# Nanobody changes against a DUF6129 protein

The target is a DUF6129 domain-containing protein, possibly just one domain of it.

Target sequence: MAVAATELTEIERMLGSPEAVTQAFLALRQKFPHLAWIRCDASDVTETPYRSVGAFDLHLLDSADHCAQITDDPGRATGIVLAKRAAGS

Its site includes helical residues R29, S43 and D44, strand residues A36 to D41, L61 and V81, and loop residues V45 to E47, S63 and H66 to I70.

The binder is a nanobody, numbered sequentially, whose binding loops are CDR1, CDR2 and CDR3.

Starting sequence: QVQLQESGGGLVQAGGSLRLSCAASGSGFRIKYAGWYRQAPGKEREFVAGIIAEDFTQYADSVKGRFTISRDNAKNTVYLQMNSLKPEDTAVYYCAVADKISFPYNAFSESNLDYWGQGTQVTVSS

Each step changes the baseline, the best design so far. All structures and binding effects here are computed, and only experiments could confirm them.

## F103P

Q: The binder's F103, in CDR3, rests against target A68, Q69 and I70. Would F103P be preferred over the baseline?

A: No, the baseline is predicted to bind better and stays. The variant has no reliable modelled placement. Proline removes the aromatic ring and restricts the backbone, and either could unseat the loop.

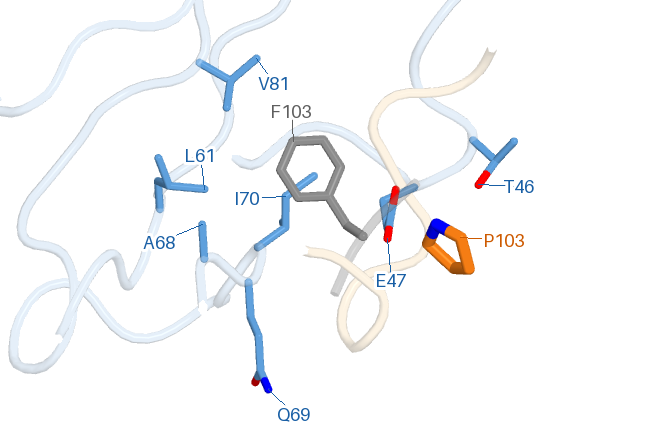
F103P near target A68, Q69 and I70, with the old side chain gray, the new one orange and target residues blue. In every panel, a dashed line is a polar contact in that particular model; only those that persist from model to model count as bonds in the text.

## Y105D

Q: In CDR3, Y105 lies against target A68, and their backbones share a hydrogen bond. Is this a worse binder after Y105D?

A: No, it is predicted to bind better and becomes the baseline. D105 only grazes target Q69. In CDR2, F56 gains target L61 and S63, and Q58 bonds to the S63 backbone, while binder K32 loses its salt bridge to target D41 and binder A107 leaves target H66. Removing the ring may let the nanobody settle differently.

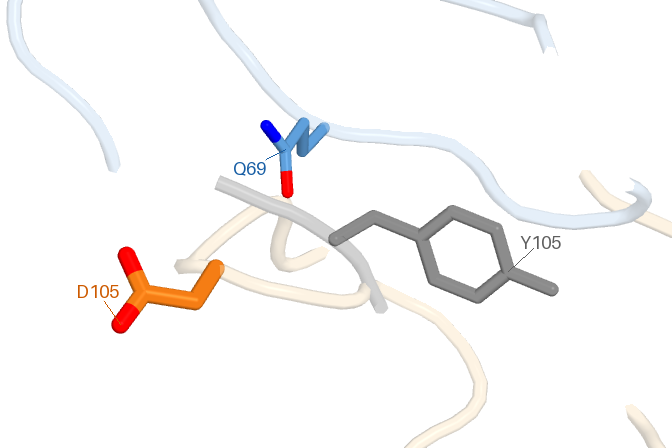
Y105D near target Q69, with the old binder laid onto the new pose.

## P104R

Q: P104, in CDR3, only brushes target E47 and Q69. True or false: P104R would outperform the baseline.

A: False, the two are predicted to tie, so proline stays. The R104 backbone bonds to target E47, but binder Q58 loses its bond to target S63 and binder I101 leaves target D44. These effects may cancel.

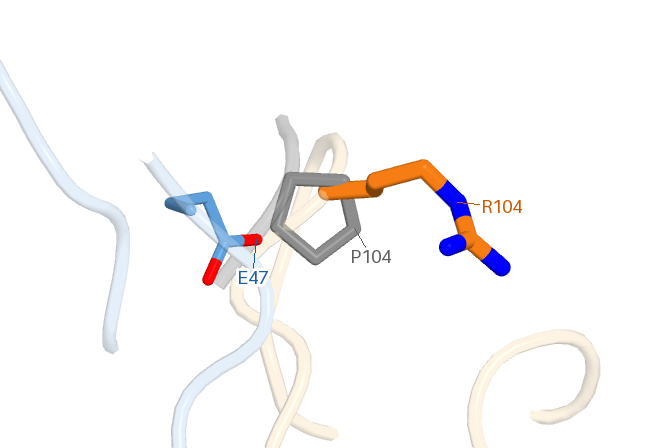
P104R beside target E47.

## N106L

Q: N106, in CDR3, sits against target C67. What verdict would you give N106L?

A: Unfavourable; predicted binding goes down, and the change is dropped. No dependable pose emerges. A branched, greasy side chain may fit poorly against this target loop.

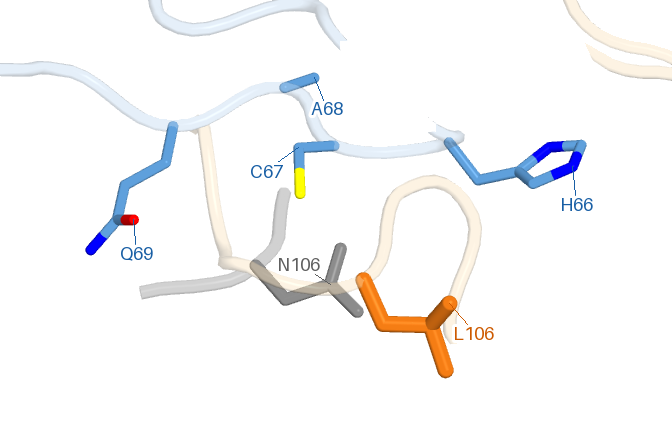
N106L beside target H66 to Q69.

## Y33L

Q: Y33, in CDR1, has no lasting contact with the target. Is the Y33L variant's binding stronger or weaker?

A: Stronger, by prediction, and Y33L joins the baseline. L33 makes no lasting contact either. Binder F108 gains target A68, while binder I101 leaves target D44. The contacts do not explain the gain, though an indirect effect on loop shape is possible.

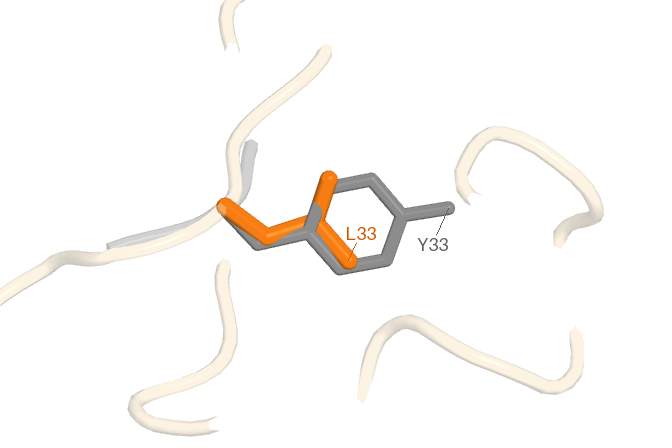
Y33L, with no target residue close enough to be drawn.

## D55N

Q: D55, in CDR2, forms a salt bridge with target R29. Would D55N be preferred over the baseline?

A: No, the baseline is expected to bind better and is kept. N55 hardly reaches R29, and binder N106 loses target C67. Asparagine has nearly the shape of aspartate but no charge, so the lost attraction is the likely cost.

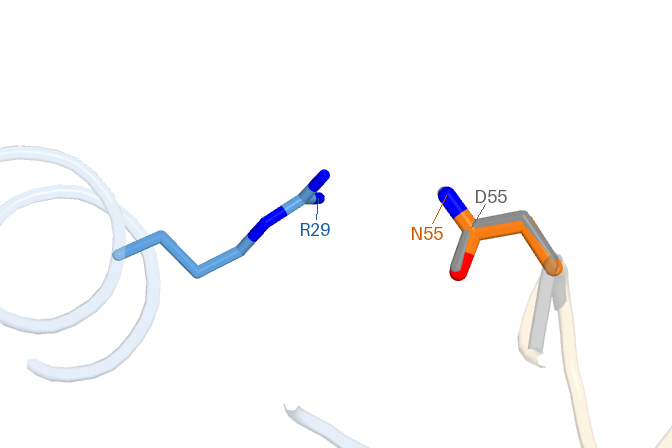
D55N beside target R29.

## F108W

Q: F108, in CDR3, leans on target A68. Is this a worse binder after F108W?

A: No, it is predicted to bind about the same, and phenylalanine stays. W108 skims target H66 and A68, and binder F56 loses A68. The larger ring seems to find no extra surface to cover.

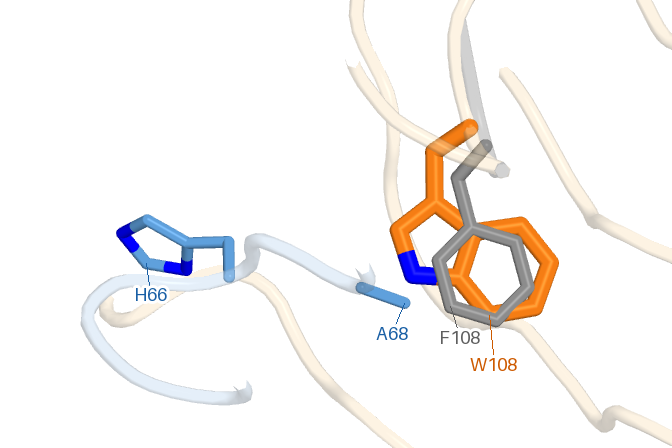
F108W near target H66 and A68.

## I52Y

Q: I52, in CDR2, meets target I38 in a nonpolar contact. True or false: I52Y would outperform the baseline.

A: False, it is predicted to underperform by a wide margin and is discarded. The variant cannot be placed with confidence. Tyrosine probably crowds this spot, and its hydroxyl may lack a partner.

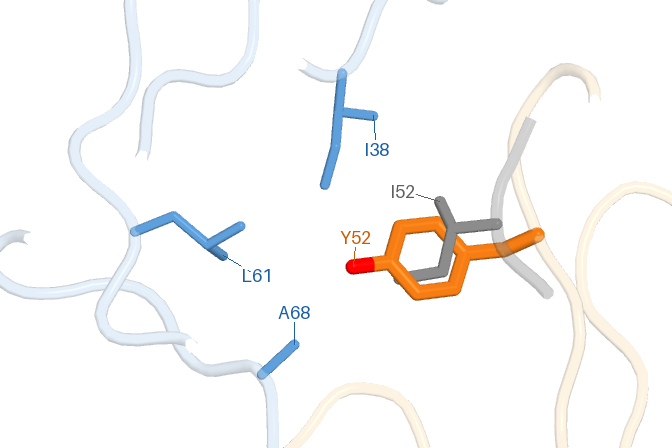
I52Y near target I38, L61 and A68.

## Y59T and P104R

Q: The backbone of Y59, in CDR2, bonds to target H66, while P104 in CDR3 now rests on target E47. What verdict would you give Y59T with P104R?

A: Strongly favourable; predicted binding rises greatly, and both changes enter the baseline. T59 only grazes H66, and the R104 backbone bonds to E47, plausibly using the amide hydrogen that proline lacks. P104R alone tied on an earlier baseline and Y59T is not tested alone, so neither can claim the credit.

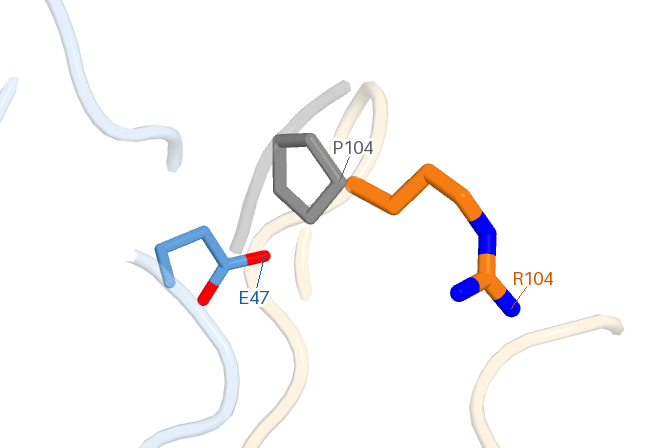
P104R, made together with Y59T, beside target E47.

## F56Y

Q: F56, in CDR2, nestles among target A36, I38, L61, S63 and A68. Is the F56Y variant's binding stronger or weaker?

A: Neither; it is computed to be about equal, so F56 remains. Y56 keeps only I38, and binder Q58 loses its bond to target S63. The contacts do not explain the tie, though keeping a ring against I38 may suffice.

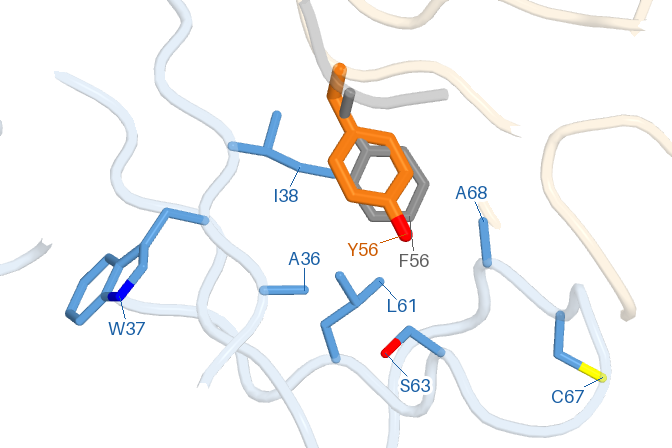
F56Y among target A36, I38, L61, S63 and A68.

## N106G

Q: N106, in CDR3, touches target C67 and now also bonds to the backbone of target A68. Would N106G be preferred over the baseline?

A: No; neither is predicted to bind better, and asparagine stays. G106 only brushes target A68 and Q69. Binder A107 and F108 stop resting on A68, and binder Q58 loses its bond to C67. Given the leucine result, avoiding a poor fit here may matter more than making contacts.

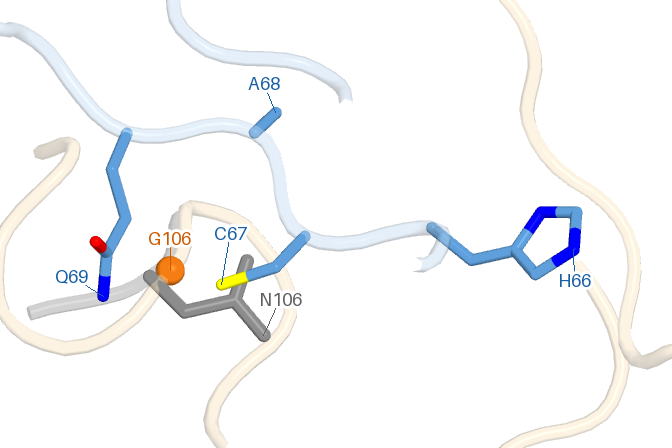
N106G beside target H66 to Q69.

## R104K

Q: R104, in CDR3, bonds through its backbone to target E47. Is this a worse binder after R104K?

A: No, modelled binding is about the same, and arginine is kept. K104 makes the same bond. Lysine preserves both the backbone amide and the positive charge, which probably makes the two interchangeable.

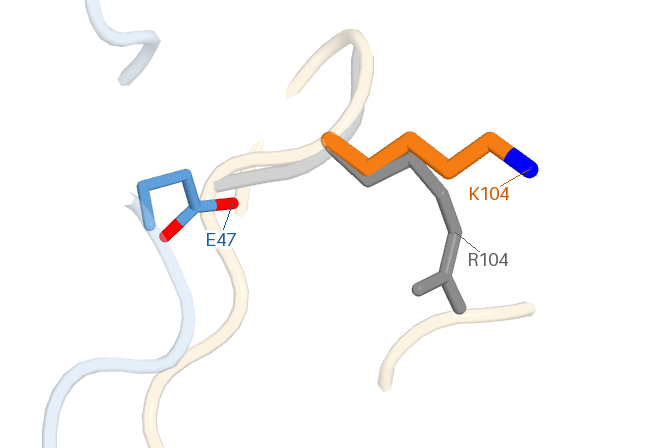
R104K beside target E47.

## I52F and D105Q

Q: I52 in CDR2 contacts target I38, and D105 in CDR3 just reaches target Q69. True or false: I52F with D105Q would outperform the baseline.

A: False, the pair is predicted to underperform and is dropped. F52 still meets I38, and the Q105 backbone bonds to Q69. Binder K100 and S102 gain target T46, and binder I101 settles against target D44. However, binder D55 loses its salt bridge to target R29, and binder Q58 its bonds to target S63 and C67. A ring at 52 may displace CDR2, consistent with I52Y, but the two changes cannot be separated.

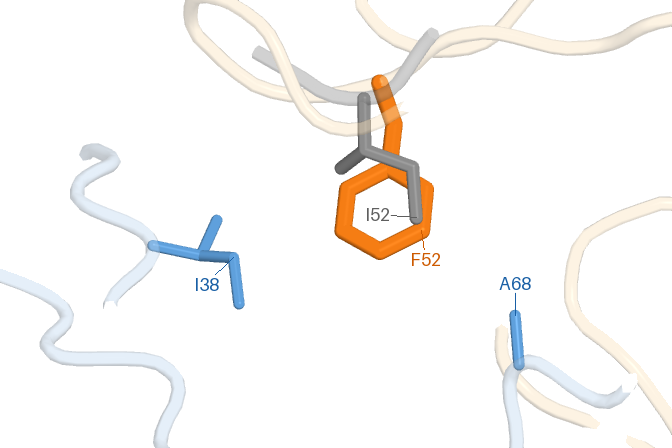
I52F, made together with D105Q, near target I38 and A68.

## D55E and I101R

Q: D55 in CDR2 pairs with target R29. I101 in CDR3 lies against target C40 and bonds backbone to backbone with target D44 and T46. What verdict would you give D55E with I101R?

A: Very unfavourable; predicted binding falls sharply, and the baseline stands. E55 keeps the salt bridge, and R101 forms one with D44 but gives up the C40 contact and those backbone bonds. Binder K100 loses target S43 and D44, while binder F103 trades contact with target E47 for a backbone bond to target I70. The new charge pair may not repay a disturbed CDR3, although D55E could share the blame.

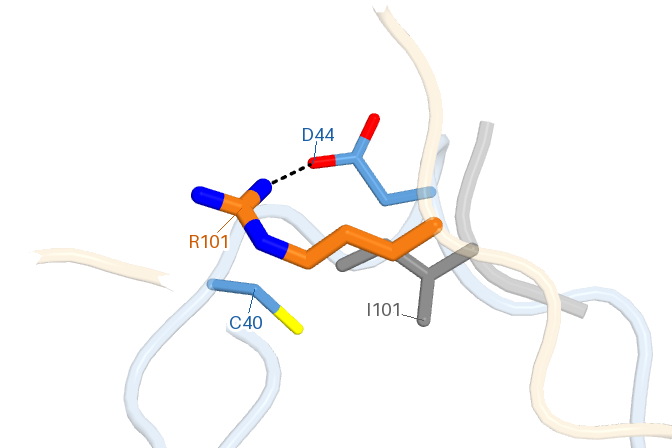
I101R, made together with D55E, near target C40 and D44.

## I101V and N106D

Q: In CDR3, I101 touches target C40 and pairs with the backbone of target D44 and T46, while N106 touches target C67 and bonds to target A68. With I101V and N106D, is binding stronger or weaker?

A: Weaker, by prediction, so neither is kept. V101 retains the backbone bonds but loses C40, and D106 keeps the contacts of asparagine. The shorter nonpolar side chain, the added negative charge near an acidic site, or both could be responsible.

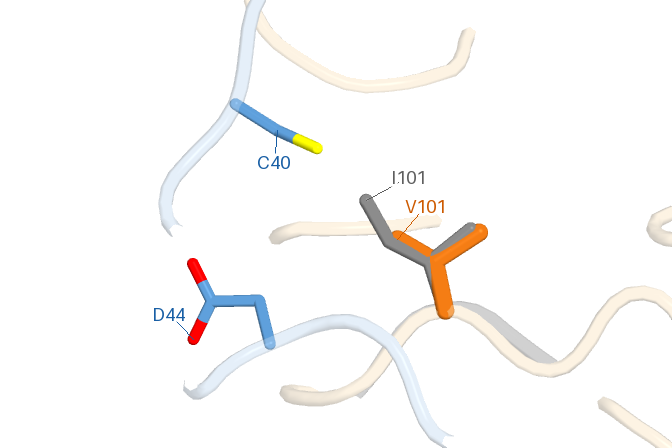
I101V, made together with N106D, near target C40 and D44.

## D99Q and R104K

Q: In CDR3, D99 makes only glancing contact with target D44, and the R104 backbone bonds to target E47. Would D99Q with R104K be preferred over the baseline?

A: No; neither design is expected to bind better, so the baseline remains. Q99 likewise just brushes D44, and K104 keeps the bond. Since R104K alone also ties, the charge at 99 seems to matter little.

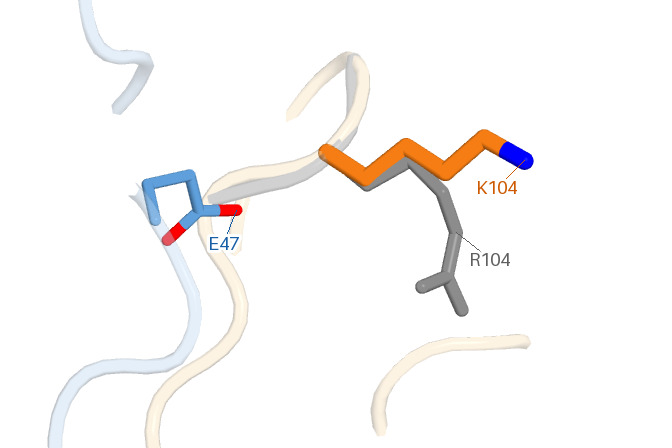
R104K, made together with D99Q, beside target E47.

## What this target wants

The best design carries Y33L, Y59T, P104R and Y105D. It is predicted to bind far better than the start, with a confidently modelled interface.

Final sequence: QVQLQESGGGLVQAGGSLRLSCAASGSGFRIKLAGWYRQAPGKEREFVAGIIAEDFTQTADSVKGRFTISRDNAKNTVYLQMNSLKPEDTAVYYCAVADKISFRDNAFSESNLDYWGQGTQVTVSS

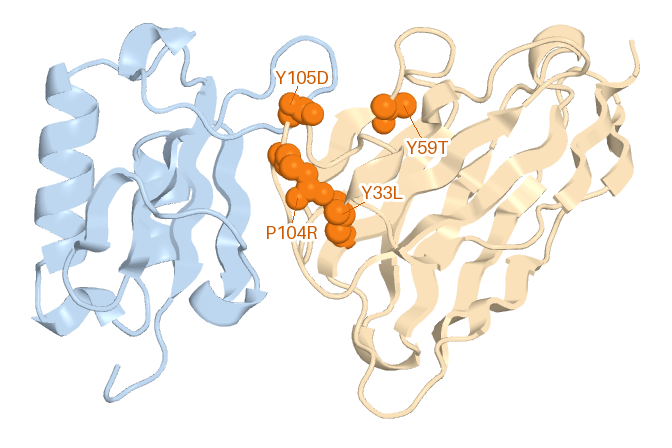
The whole final complex, with the target pale blue, the binder pale orange and side chains that differ from the start as orange spheres.

The predictions favor a nonpolar core. The binder's F103 ring sits among target residues including I38, V45, L61, I70 and V81. In CDR2, isoleucine at 52 and phenylalanine or tyrosine at 56 cover target I38. Binder I101 rests on target C40, and both paired changes that replace it fare worse.

Around that core, they favor a negative charge at binder 55 for target R29, and arginine or lysine at 104, whose backbone bonds to target E47. The final model also has binder K32 and K100 at target D44, binder Q58 and D61 at target H66, and binder N106 and A107 bonded to the backbone of target A68. Aspartate at 105 and leucine at 33 are preferred to tyrosine despite little or no direct contact, and threonine at 59 is supported only together with R104.

The predictions argue against proline at 103, leucine at 106, asparagine at 55 and tyrosine, or perhaps any ring, at 52. A new salt bridge or hydrogen bond is no assurance of better predicted binding when existing contacts are lost along the way.